Edits to a nanobody designed against an arthropod sulfiredoxin

The nanobody covered a surface of sulfiredoxin built mostly from strands, with a helical segment and loops alongside. Aromatic and aliphatic side chains lay there beside an aspartate and a pair of glycines. All structures and binding effects described here were predicted by computation, and none was measured.

Target sequence: MDTTVHSAGINETHLVPMSVIQRPIPSVLDEQKVQSLMETIKNEASEEEVPPIDLLWITGSEGGDYYFSFGGCHRFEAYKRLQRPTIKAKLVKSTLGDLYHYMGSSAPKYLA

Starting nanobody: QLQLVESGGGLVQAGGSMRLSCAASGFSIIASMGWHRQAPGKQRELVAKIAFGLTLYDDSVKGRFTISRDNTKNTVYLQMNSLKVEDTAVYYCAANRNTLYGPTVYWGQGTQVTVSS

Backbone model:
């Protein structure tokens, strides 16, 4: 089950700058999949059919905003290689505890 | 220099309304903006925030307060309606600038909101 269960009311997509997104777990990429996605993204009509990625939106204890991505590694990599400034995403209101589902003991104990 | 300037605070009667403004200058990219408040003897708490068009509210203000952002002016607003004595606090504007290493949070000087019964 994905992490959107915690914020079930948020289904809208937004254009999020690539520069704010953190991916703490190394991706395992299929190069053919990445190249195919890059071709799909270059065509405006087919780009509309690329699903948004999910972003965990976490507010830290001192007001910091964190945007974590765990799924969608091929989509993220394709946009990165094409040097796109933004990517379609669904922001899911999340907590530090939600990170443990993805990172286990590697999750930070504290976000400021 | 990066600066946040709040305005609009003051004294208001319970049940009344007030609008706060916060203008950000010197920022090239701001990921999110929002409002926090601190009542005497209490910790600073989130009131509302806006990022990429998405809004988030503390339960205590939901339905009464509205956050909005004018991206052309890098300005965030907090419309506060149906004010209660419990809303009395110093209200701080916050802006997040995100890098590869995470957010840096910038704070305004605060503006006092006092709600009298």

At the start, the binder's CDR2 lay against target H14, V16, P17, W57, Y67, L91 and K93, while CDR3 covered target V20 and the stretch from G63 to Y66. All three CDRs reached target D65. Each round edited the working design, the best nanobody up to that point, and was compared with it.

Round 1. After A31E, the predicted interface was more stable. In CDR1, A31 had made no steady contact, and E31 only grazed target V20, so the contacts did not explain the gain. The edit was carried forward.

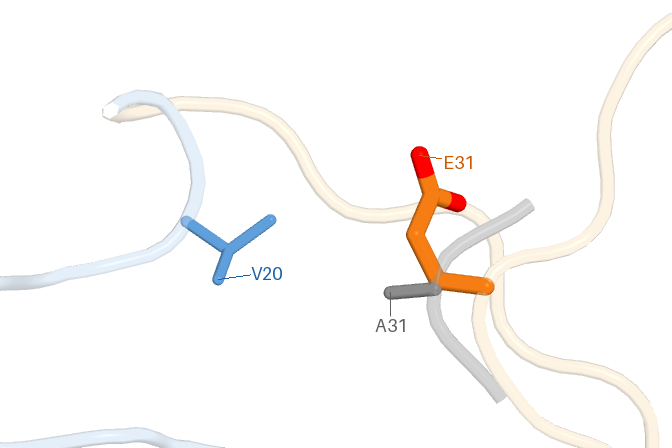
A31E near target V20, with the old side chain in gray, the new one in orange and the target in blue. These views use one predicted model apiece and draw its polar contacts as dashes; only those that persist from model to model count as bonds in the text.

Round 2. Owing to F52M, the modelled complex weakened greatly. In CDR2, F52 had rested against target V16, P17 and Y67, with a backbone hydrogen bond to H14. Methionine kept these contacts and added target L91, and binder E31 settled against target V20. However, binder L54 and L56 lost their packing with target H14 and W57, respectively. A rigid ring may have seated the loop better than a flexible chain, and F52 was retained.

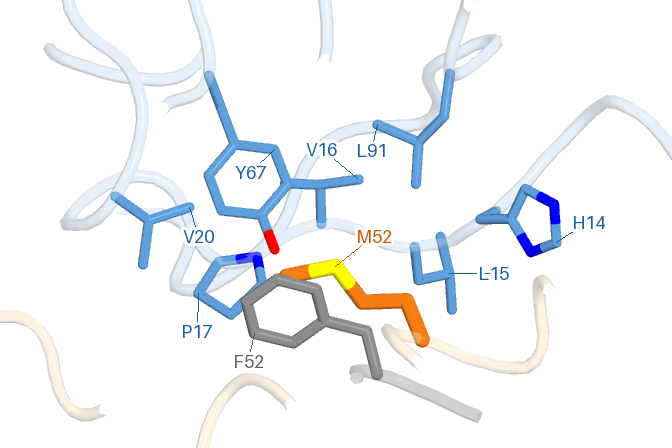
F52M among target H14, V16, P17, Y67 and L91.

Round 3. Variant S32N+N96H gave a large loss of predicted affinity. S32 in CDR1 and N96 in CDR3 had both hydrogen-bonded to target D65, and N96 also to the target backbone at G63 and D65. The variant could not be placed reliably on the target, and the two effects could not be separated. Both edits were dropped.

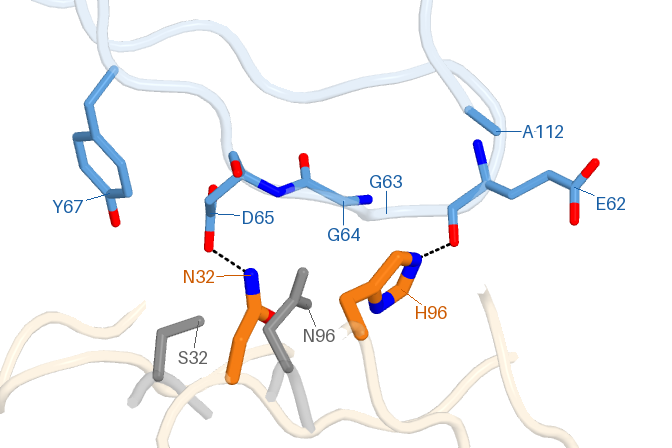
S32N+N96H near target G63, G64, D65 and Y67.

Round 4. The interface after P103H was predicted to be far less stable. P103 in CDR3 had nestled against target G64, D65 and Y66, whereas histidine yielded no dependable binding geometry. Proline, whose compact ring probably both fitted this patch and shaped the loop, was kept.

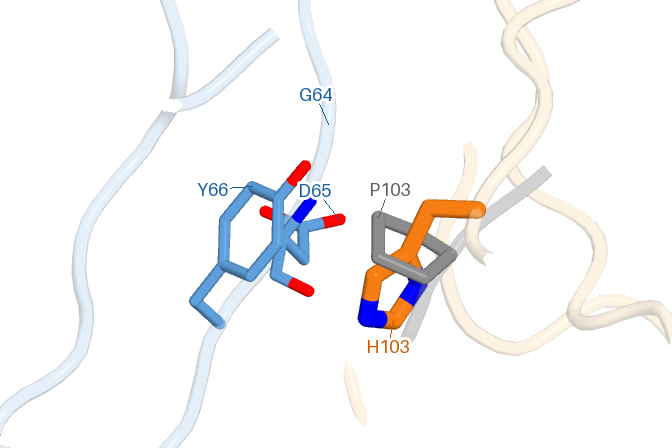
P103H beside target G64, D65 and Y66.

Round 5. With N96R, the computed complex weakened sharply. Arginine could in principle pair with target D65, but the variant's position was uncertain. Its long side chain probably could not reproduce the short-range hydrogen bonds from asparagine to the target backbone. The edit was discarded.

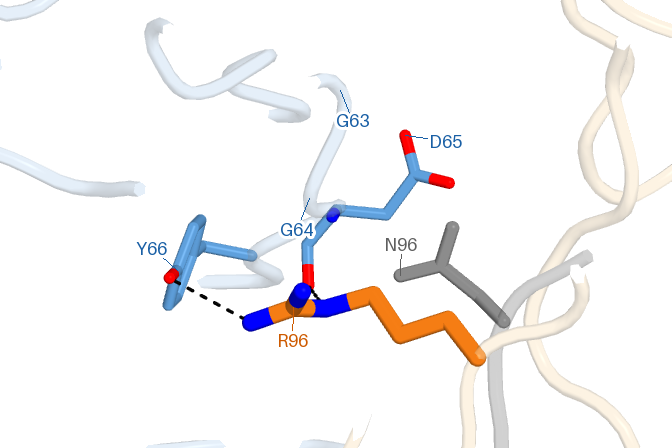
N96R beside target G63 to Y66.

Round 6. Variant S32R led to a loss of predicted affinity. Arginine replaced serine's hydrogen bond to target D65 with a salt bridge and leaned on target Y67. Meanwhile, binder N96 lost its packing with target G64, and binder N98 lost both target V20 and its bond to the D65 backbone. The added bulk seemed to disturb CDR3, and S32 stayed.

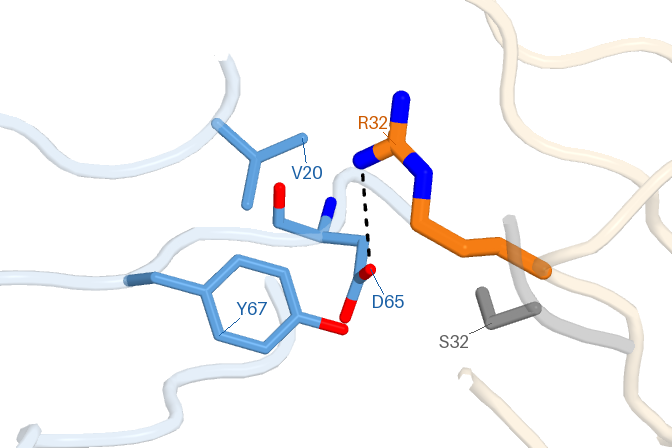
S32R with target V20, D65 and Y67.

Round 7. After K49V+A51L, the modelled interface was much less stable. Both CDR2 positions had touched target W57, and K49 had also formed a salt bridge with target D65 and a hydrogen bond to the G63 backbone. No trustworthy arrangement emerged for the variant. Lost charge, crowding by leucine or both could have been responsible, and neither edit was kept.

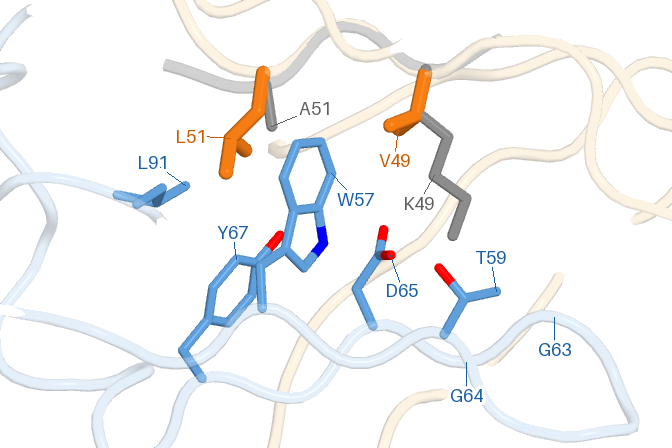
K49V+A51L near target W57, T59, D65 and Y67.

Round 8. P103W greatly weakened the predicted complex. Proline's fit against target G64, D65 and Y66 gave way to an unresolved binding mode. As with histidine, the site appeared unsuited to an aromatic ring, or the loop needed proline's stiffness. The working design was unchanged.

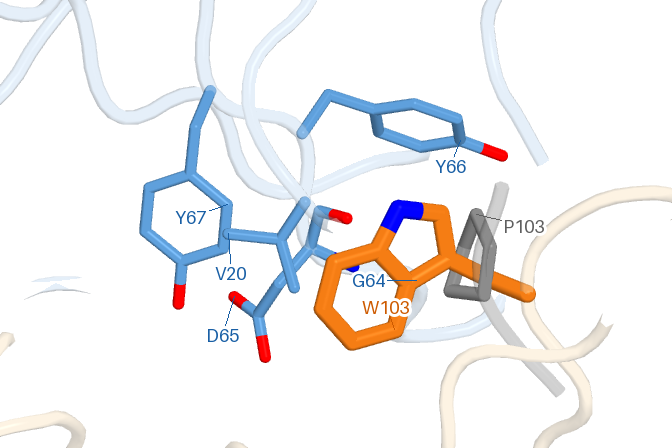
P103W with target V20 and G64 to Y67.

Round 9. Variant F52D brought a large drop in predicted affinity. The nanobody no longer had a well-defined placement. A short, charged side chain was presumably a poor substitute for a ring covering the largely nonpolar patch of target V16, P17 and Y67. The edit was dropped.

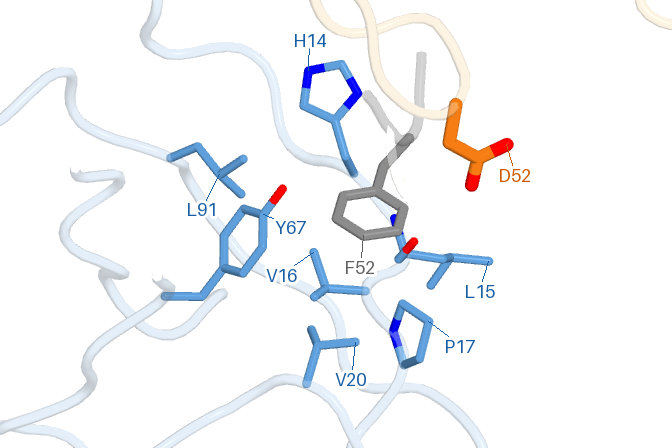
F52D with target V16, P17, V20 and Y67.

Round 10. The computed interface after K49Y was far less stable. Tyrosine could not supply lysine's salt bridge to target D65, and its own contacts could not be assigned with confidence. Both variants lacking K49 thus fared badly, consistent with a need for its charge or slender shape. Lysine remained.

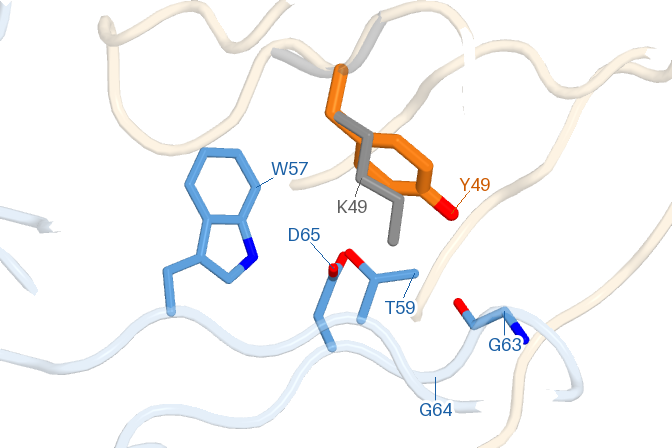
K49Y near target W57, T59, G63 and D65.

Round 11. Owing to L54R+L100Q, the modelled complex strengthened. In CDR2, R54 preserved leucine's packing against target H14, W57 and L91 and added a hydrogen bond to the L91 backbone, as suits a long aliphatic stem with a polar tip. In CDR3, L100 had only brushed target S19, whereas Q100 bonded to it backbone to backbone. Either edit could have supplied the gain, and both were carried forward.

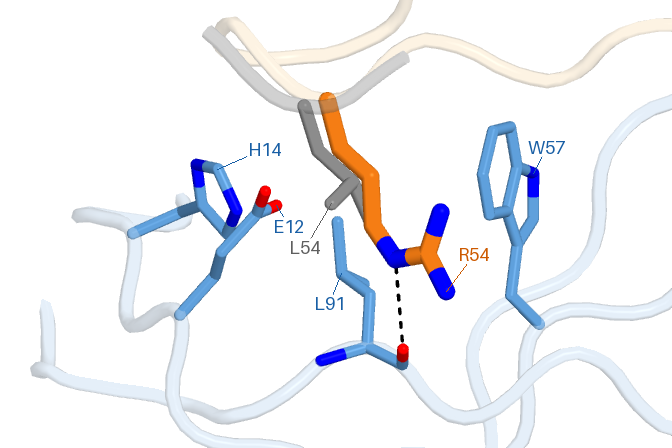
L54R among target E12, H14, W57 and L91.

Round 12. Variant P103S+V105P showed a loss of predicted affinity. In CDR3, P105 met target G63 as valine had, but S103 only skimmed target G64 and D65 and left Y66. Binder K49 exchanged its hydrogen bond to target G63 for one to T59 and lost packing with D65, while binder N96 lost packing with target G64. New contact between binder T104 and target A112 apparently did not compensate. The pair, whose effects were not separated, was discarded.

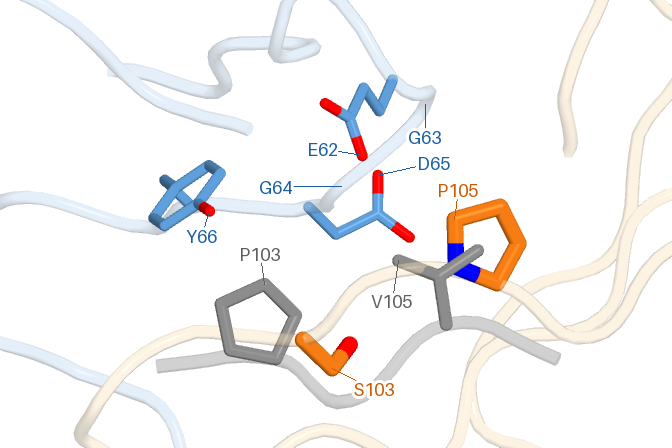
P103S+V105P along target E62 to Y66.

Round 13. After L56F, the interface was predicted to be more stable. This CDR2 position lay against target W57 and K93 both before and after. With no new partner, the gain may have reflected fuller coverage of the tryptophan ring and lysine stem. F56 joined the working design.

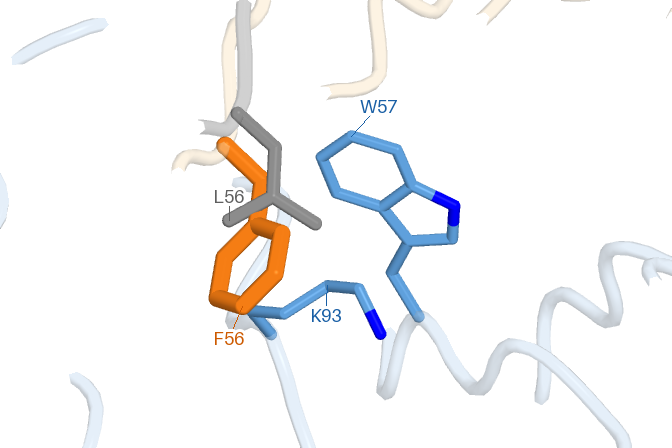
L56F beside target W57 and K93.

Round 14. With N96D, the computed complex weakened. Aspartate kept the hydrogen bond to the backbone of target D65 but lost the one to G63, and binder A51 lost contact with target Y67. The likely causes were the missing amide donor and a negative charge placed close to target D65. N96 was retained.

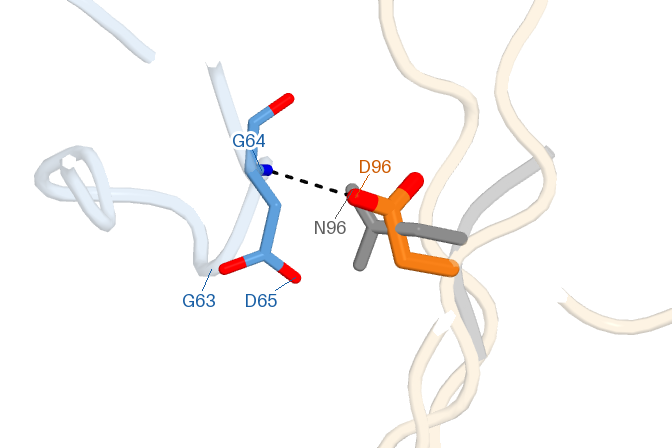
N96D beside target G63, G64 and D65.

Round 15. Variant G53Y produced a large loss of predicted affinity. G53 in CDR2 had scarcely touched target H14, and the variant had no reliable placement, so contacts offered little explanation. The loop may have needed glycine's small size or backbone freedom. The edit was dropped.

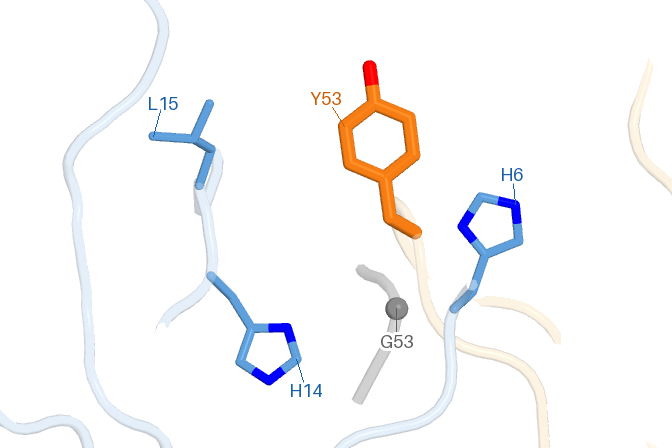
G53Y near target H6, H14 and L15.

Round 16. After R54A+F56I, the modelled interface was about as stable as before. A54 still touched target H14 and L91 but lost W57 and the backbone hydrogen bond, while I56 kept target W57 and K93. Binder L46 and A51 lost target T59 and Y67, respectively. A hydrogen bond from binder N96 to target D65 and packing of binder W107 against target G63 may have offset these losses. The edits were not adopted.

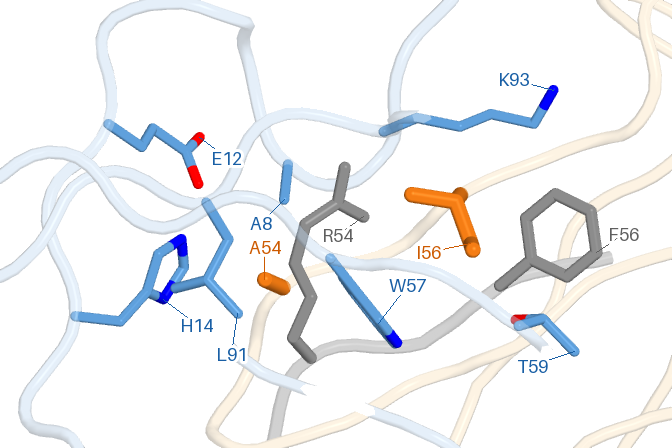
R54A+F56I with target H14, W57, L91 and K93.

The best design overall carried A31E+L54R+L56F+L100Q. It was predicted to bind far better than the starting nanobody, and its interface was modelled with confidence.

Final nanobody: QLQLVESGGGLVQAGGSMRLSCAASGFSIIESMGWHRQAPGKQRELVAKIAFGRTFYDDSVKGRFTISRDNTKNTVYLQMNSLKVEDTAVYYCAANRNTQYGPTVYWGQGTQVTVSS

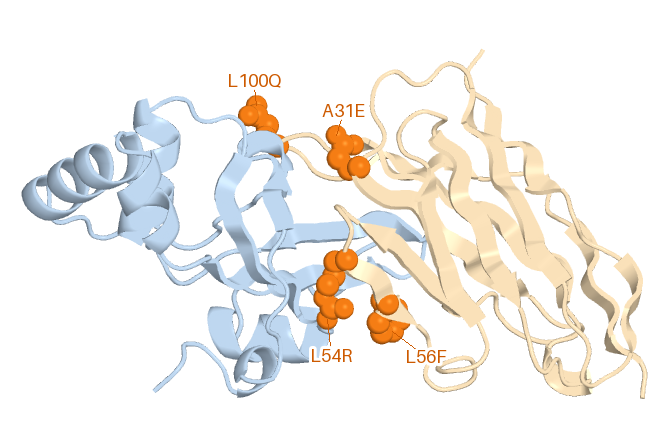
The final complex, with the target in pale blue, the binder in pale orange and side chains differing from the start as orange spheres.

Around target G63 to D65, the predictions favored a closely fitted polar set on the binder: a small hydroxyl at 32, lysine at 49 and a neutral amide at 96, with proline at 103 alongside. They also favored an aromatic ring at binder 52 over target V16, P17 and Y67, followed by glycine at 53. Binder positions 54 and 56, near target W57, L91 and K93, were more permissive. Arginine and phenylalanine served well there, but alanine and isoleucine together did about equally. Binder E31 and Q100 accompanied gains without a clear side-chain role. The predictions disfavored added bulk or negative charge next to target D65, even when the bulk was an oppositely charged arginine, and every tested variant that replaced binder K49, F52, G53 or P103.